Biochemist: The target is a cyclase/dehydrase from an unclassified Streptomyces, possibly just one domain of it, and the binder is a 65-residue minibinder.

Target sequence: MNAKMTDMRAVRAHTTAPGVDPDRLWSLLTAGTELPAVCDQVLAVAPGPDGRQHWRVLLNGSEVEWEQTTRPRGPDRLDFEQVTGDLAELRGAWSLDGGRLDLALEFHLGVDGLAPLLDPMWTQSLRAFADSLVRGVAGAAAHDPEAQTP

Starting binder: MRRRRRKIRRELYRIRKLLEMYTLSEIANAIENHMGPEEIEEVIRSLIEFYKMLKEEEEEEEEEE

Folding the sequences together gives this model.
Amino acid sequence: MNAKMTDMRAVRAHTTAPGVDPDRLWSLLTAGTELPAVCDQVLAVAPGPDGRQHWRVLLNGSEVEWEQTTRPRGPDRLDFEQVTGDLAELRGAWSLDGGRLDLALEFHLGVDGLAPLLDPMWTQSLRAFADSLVRGVAGAAAHDPEAQTP
Amino acid sequence: MRRRRRKIRRELYRIRKLLEMYTLSEIANAIENHMGPEEIEEVIRSLIEFYKMLKEEEEEEEEEE
């Protein structure tokens, strides 16, 4: 096995998140079931045992699936890691800082001989997904910016 | 013994899944935009090797039957 020669590929997305309620944000991400309503590339997120989530996602027009664990890492960060799925490895982190929401993904396809071909295509597909997801989540977790209640 | 064959079969299914997500046009575009001769040769060699693994798996199944 060539674990030391295997590099995880990284994808990062972010958006401004003015007026995000952190409790609402983290509740949305940890429950997961409302995510299809805020991002059309998320087909389903189903809860499983021990806090696992089963994700079905549309990437490049095709369905990709995985199960993940989700772990809070303090008040401003949520980590997740694939337990099993279509990729060999997938993990990520959500972070909220100064009104900016970040999503970082790392992945390894597990087919190193095809990496020169597959990595660019999968990076592009996952970047498009990450961009769509971060915007949808931030919009859903934000206060109505035109609300007159204060 | 049986577990090694399941592991190989799972790996081959992953390869198929990862490639099937893209059209030939998208693959050709990725080759043109991201790969030079060395990368193309590496990928071709890897595809041939994967094909040989598939054929060896089929032959092993026939011999065991």
């Amino acid at each position: 096995m060539n674990a030391k020669m295997t590099d995880m590929r990284a994808v990062r997305a972010h958006t401004t998140a003015p007026g995000v309620d952190p409790d609402r944000l983290w509740s949305l991400l940890t429950a997961g079931t409302e995510l299809p309503a805020v991002c059309d590339q998320v087909l389903a997120v189903a809860p499983g045992p021990d806090g696992r989530q089963h994700w079905r996602v549309l990437l490049n027009g095709s369905e990709v699936e995985w199960e993940q664990t989700t772990r809070p890492r303090g008040p401003d960060r949520l980590d997740f890691e694939q337990v099993t799925g279509d990729l060999a490895e997938l993990r990520g982190a959500w972070s909220l800082d100064g009104g900016r929401l970040d999503l970082a993904l790392e992945f390894h396809l597990g087919v190193d001989g095809l990496a020169p071909l597959l990595d660019p295509m999968w990076t592009q597909s996952l970047r498009a997904f990450a961009d769509s997801l971060v915007r949808g989540v931030a919009g859903a977790a934000a206060h109505d910016p035109e609300a007159q209640t204060p | 013994m049986r577990r090694r064959r399941r592991k190989i079969r799972r790996e081959l299914y992953r390869i198929r899944k990862l490639l099937e997500m893209y059209t030939l046009s998208e693959i050709a575009n990725a080759i043109e935009n991201h790969m030079g001769p060395e990368e193309i040769e590496e990928v071709i060699r890897s595809l041939i090797e994967f094909y040989k693994m598939l054929k060896e798996e089929e032959e092993e199944e026939e011999e065991e039957e």

What is the site like?

Structural biologist: It combines a largely hydrophobic target helix, P116 to S125, the preceding loop from L109 to L114, and neighboring strands and loops bearing L59, N60 and D86. The binder's three helices face it, and their residues discussed here are all numbered 50 or below. Every structure and binding change is computed, not measured.

Biochemist: What does S46E do in the binder's third helix?

Structural biologist: It is predicted to strengthen binding. Serine hydrogen-bonds to the backbone of target G113. Glutamate gives up that bond but reaches both G113 and L114, while binder R14 gains contacts with D86 and the L109 backbone. The benefit may be spread across these adjustments. This design becomes the incumbent, the best so far, on which new replacements are made.

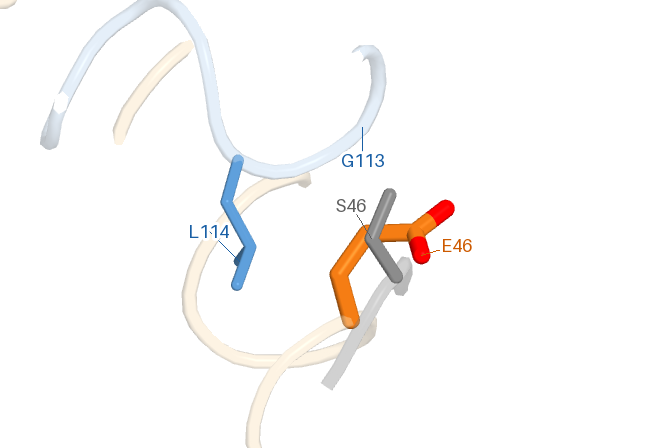
S46E beside target G113 and L114, with the old side chain gray, the new one orange and target residues blue. In every panel, a dashed line is a polar contact in that particular model; some don't hold up in repeat predictions, and the text doesn't count them.

Biochemist: And R14L, in the first helix?

Structural biologist: That is predicted to weaken binding. Arginine touches target D86 and hydrogen-bonds to the L109 backbone. Leucine instead meets L109, L118 and W122 in a shifted pose, and binder K17 loses its salt bridge to D86. The new hydrophobic contacts apparently cannot repay the polar losses.

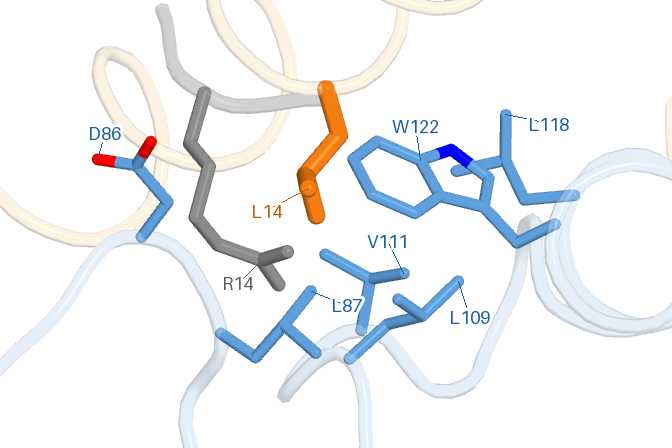
R14L near target D86, L109, L118 and W122, with the old binder laid onto the new pose.

Biochemist: What about I15L next door?

Structural biologist: The model predicts much weaker binding. Isoleucine rests against target V111, whereas leucine meets L114, and binder R14 loses its hold on D86 and L109. The two side chains are the same size, so branching probably matters here.

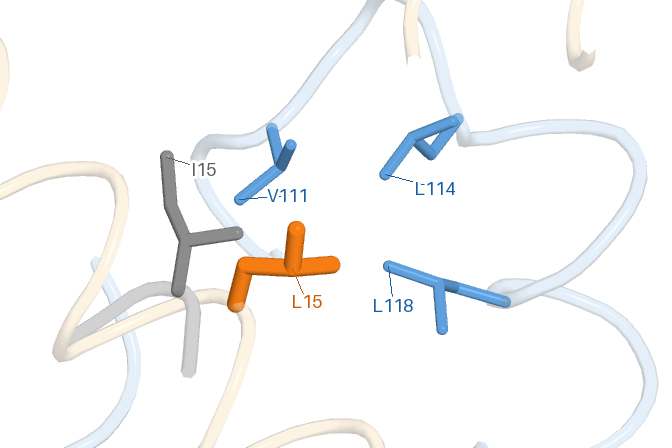
I15L with target V111, L114 and L118.

Biochemist: How does E11D fare, in the same helix?

Structural biologist: Predicted binding weakens. Glutamate only grazes target G110, and the shorter aspartate makes no lasting contact. R14 again loses D86 and L109, so the cost may be indirect, perhaps because aspartate supports a helix less well.

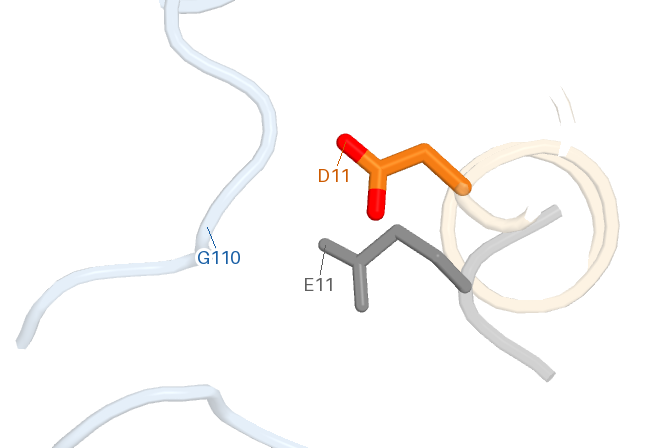
E11D near target G110.

Biochemist: What happens with L19Y?

Structural biologist: It is predicted to weaken binding sharply. This first-helix leucine lies against target L114 and L118. Tyrosine may be too bulky or polar for that spot, but the model cannot place this binder reliably, so its contacts are unknown.

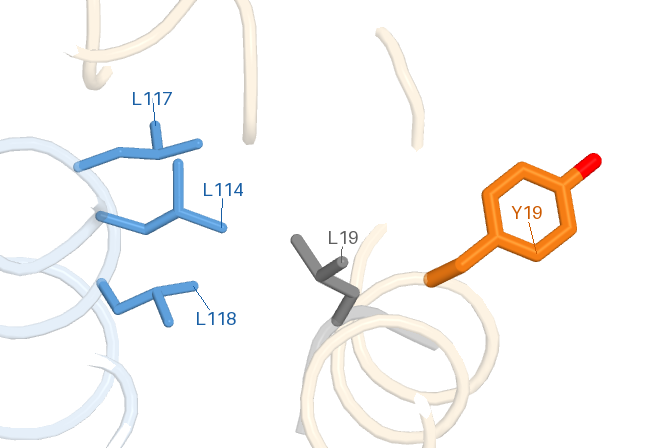
L19Y with target L114, L117 and L118.

Biochemist: And M21Y, near the end of that helix?

Structural biologist: Expected binding falls steeply, and the pose is uncertain. Methionine fits among target L59, S62 and W122, with its backbone hydrogen-bonded to N60. A rigid ring plausibly cannot follow the path of that flexible chain.

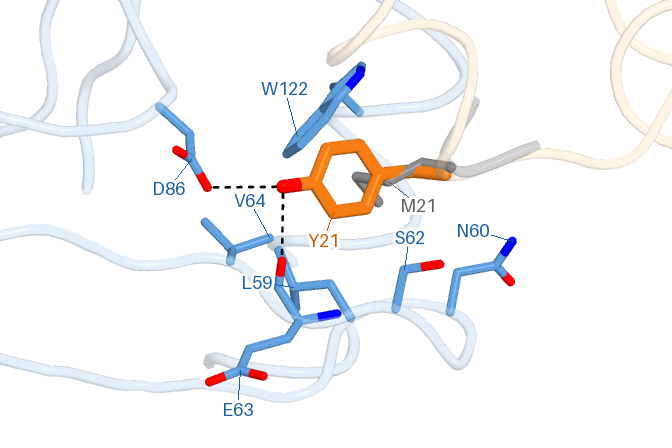
M21Y among target L59, N60, S62 and W122.

Biochemist: Back in the third helix, what does E46Q do?

Structural biologist: It is predicted to weaken binding. Glutamine touches target G113 and L114 just as glutamate does, although binder R14 loses contact with D86, and L19 with L114. Charge may matter, but the local contacts do not show why.

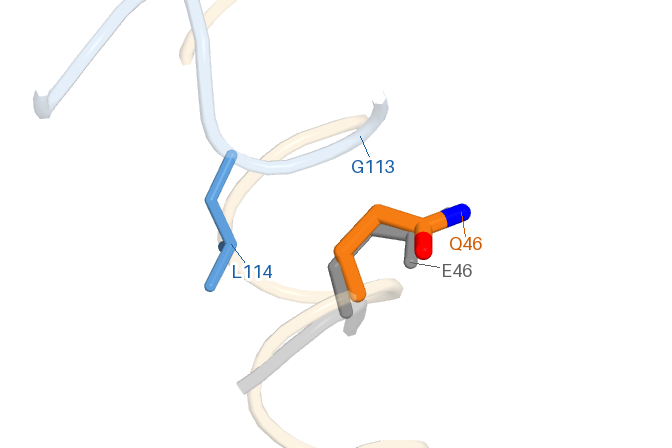
E46Q beside target G113 and L114.

Biochemist: What about R14N?

Structural biologist: A large loss of binding is predicted. Asparagine keeps neither of arginine's contacts, with target D86 or the L109 backbone. It is polar, but seemingly too short to reach them.

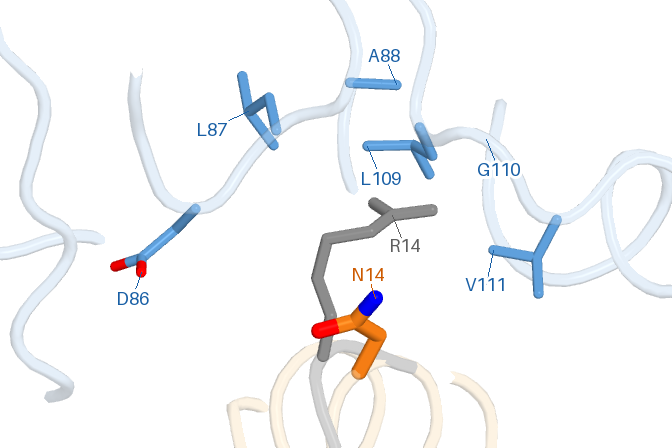
R14N near target D86, L109 and G110.

Biochemist: And L19Q?

Structural biologist: This is predicted to weaken binding greatly, leaving no trustworthy pose. An amide is likely a poor partner for target L114 and L118. Taken with the tyrosine result, it suggests the position wants a compact, nonpolar side chain.

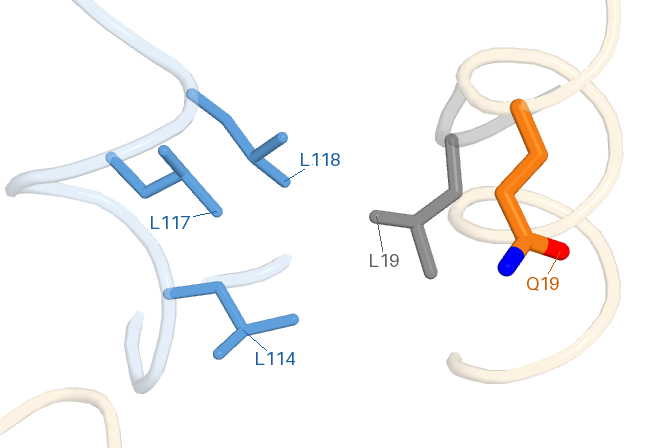
L19Q with target L114, L117 and L118.

Biochemist: How does E20N do, one residue along?

Structural biologist: Predicted binding strengthens. Glutamate has no persistent contact with the target, and asparagine merely brushes S62, so the contacts do not explain the gain. The incumbent now carries S46E/E20N.

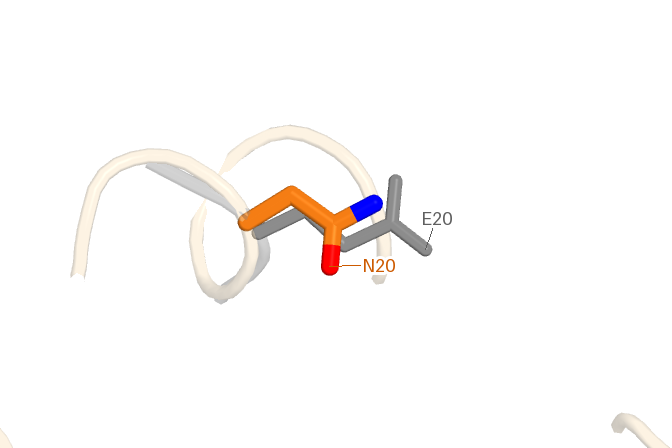
E20N, with no target residue close enough to be drawn.

Biochemist: What does A30F do in the second helix?

Structural biologist: It is predicted to strengthen binding. Alanine touches only target M121, while phenylalanine spans L117, P120 and M121. Binder L47 also gains L117, although H34 loses P120 and V43 loses P116. The ring probably covers hydrophobic surface that a methyl group cannot reach. A30F joins the incumbent.

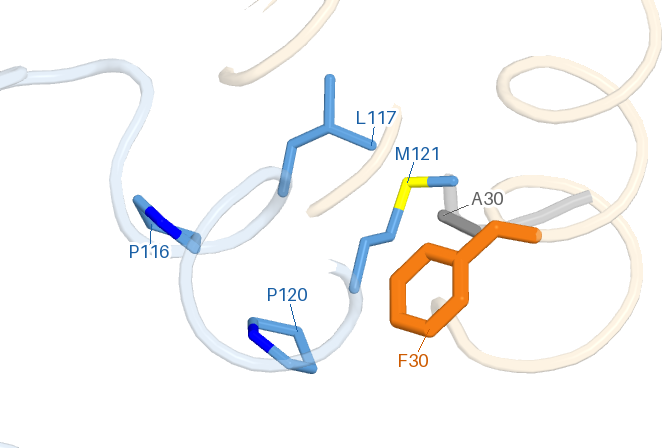
A30F against target L117, P120 and M121.

Biochemist: And L18Q, in the first helix?

Structural biologist: The prediction is weaker binding. Leucine contacts target D86, L109 and W122. Glutamine stays against the latter two and hydrogen-bonds to the backbones of D86 and L109. However, binder R14 loses the backbone bonds it makes to D86 and G110 in the incumbent. Glutamine may compete with arginine while suiting the hydrophobic neighbors less well.

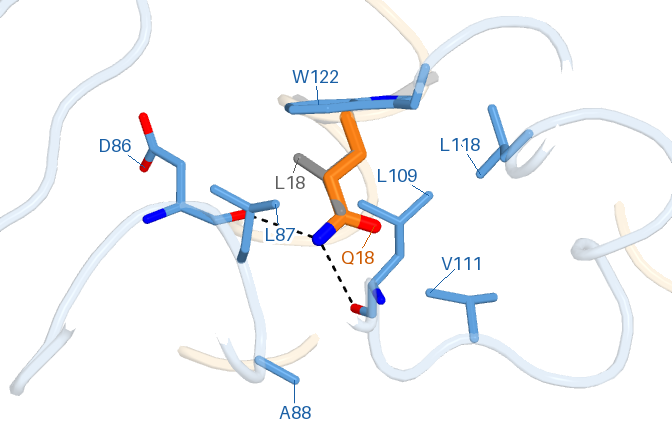
L18Q among target D86, L109 and W122.

Biochemist: What about R14T?

Structural biologist: Binding is predicted to weaken markedly. Arginine here bonds to the backbones of target D86, L109 and G110, while threonine holds no stable contact. As with leucine and asparagine, the likely problem is losing a long side chain with several hydrogen-bond donors.

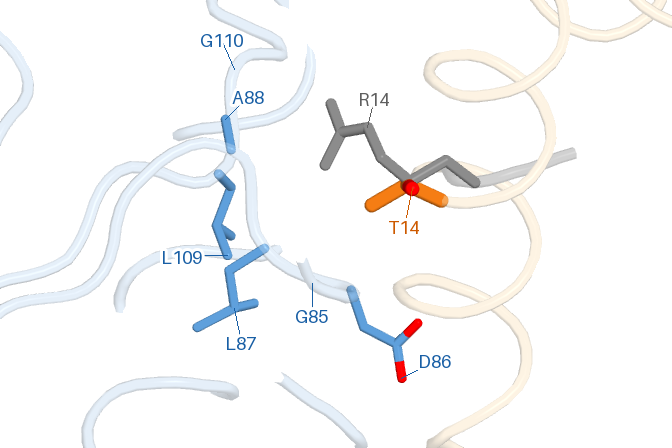
R14T near target D86, L109 and G110.

Biochemist: What does Y22F do, in the loop after the first helix?

Structural biologist: Predicted binding is essentially unchanged, so the incumbent keeps tyrosine. Phenylalanine preserves the contacts with target N60, L118, M121 and W122, but loses the hydrogen bonds to S125 and the M121 and W122 backbones. Those bonds apparently add little net benefit.

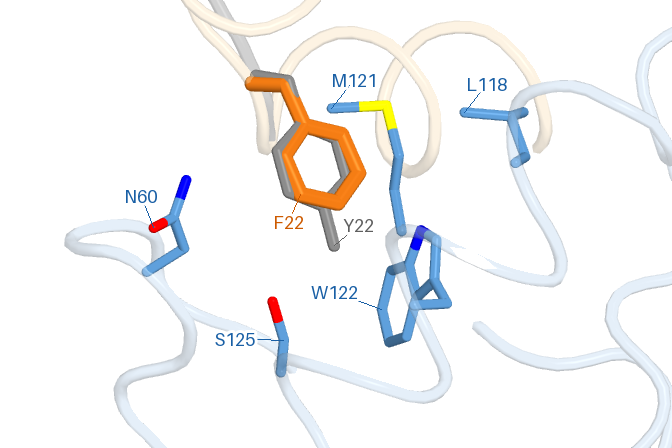
Y22F with target N60, L118, M121, W122 and S125.

Biochemist: And Y22I?

Structural biologist: That is predicted to weaken binding severely, with no dependable pose to inspect. Since phenylalanine is tolerated, the flat aromatic ring seems to be what fits between target N60, L118, M121 and W122. Hydrophobicity alone appears insufficient.

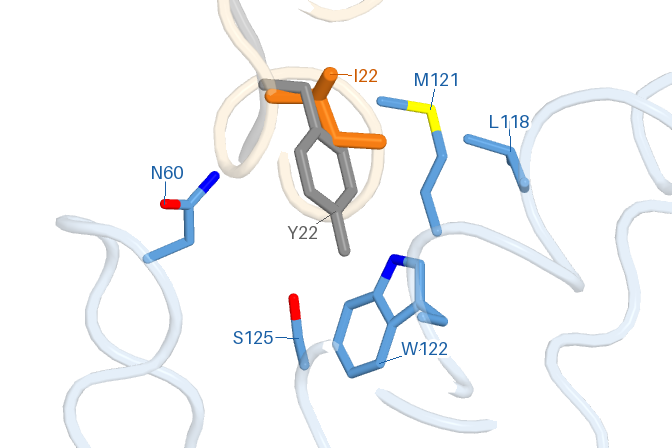
Y22I with target N60, L118, M121 and W122.

Biochemist: How about E26Y, in the second helix?

Structural biologist: The model expects far weaker binding and cannot settle on a pose. Glutamate hydrogen-bonds to target N60. Losing that bond, adding a bulky ring, or both could be responsible.

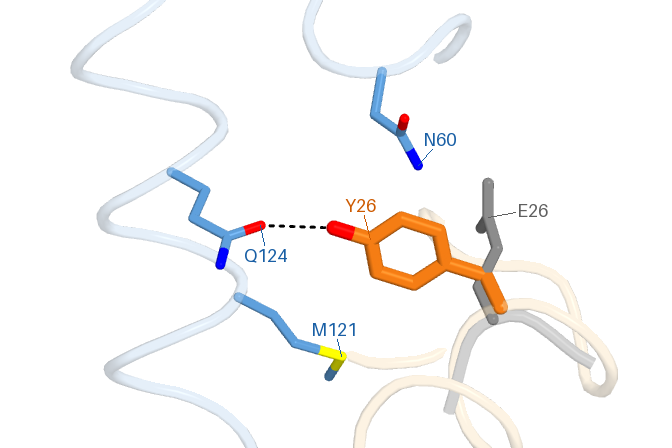
E26Y near target N60, M121 and Q124.

Biochemist: Which design is best overall?

Structural biologist: The one carrying E20N/A30F/S46E. It is predicted to bind far more strongly than the starting binder, with a confidently modelled interface.

Final binder: MRRRRRKIRRELYRIRKLLNMYTLSEIANFIENHMGPEEIEEVIRELIEFYKMLKEEEEEEEEEE

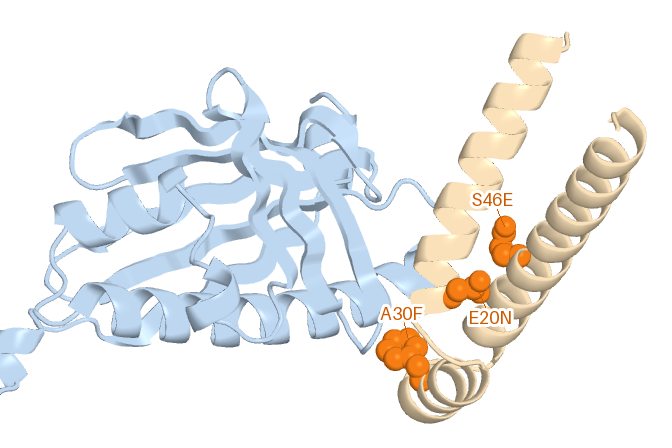
The final complex, with the target pale blue, the binder pale orange and side chains that differ from the start as orange spheres.

Biochemist: So what does this target want from a binder?

Structural biologist: The predictions favor a closely fitted hydrophobic core with polar anchors. In the binder, that means isoleucine at 15 against target V111, leucines at 18 and 19 against L109, W122 and L118, and flexible methionine at 21 beside L59. Aromatic rings suit 22 and 30, on the target helix around M121. Binder I27 and L47 add hydrophobic cover on L117, though neither is varied here.

For anchors, the predictions favor arginine at 14, reaching the target backbone at D86, L109 and G110, and glutamate at 26, facing N60. Binder K17, also untested, forms a salt bridge with D86. At the margins, glutamate is preferred at 11 and 46 and asparagine at 20, for less clear reasons.

They argue against shortening R14, changing the branching at 15, putting glutamine at 18 or 19, placing tyrosine at 19, 21 or 26, and removing the ring at 22.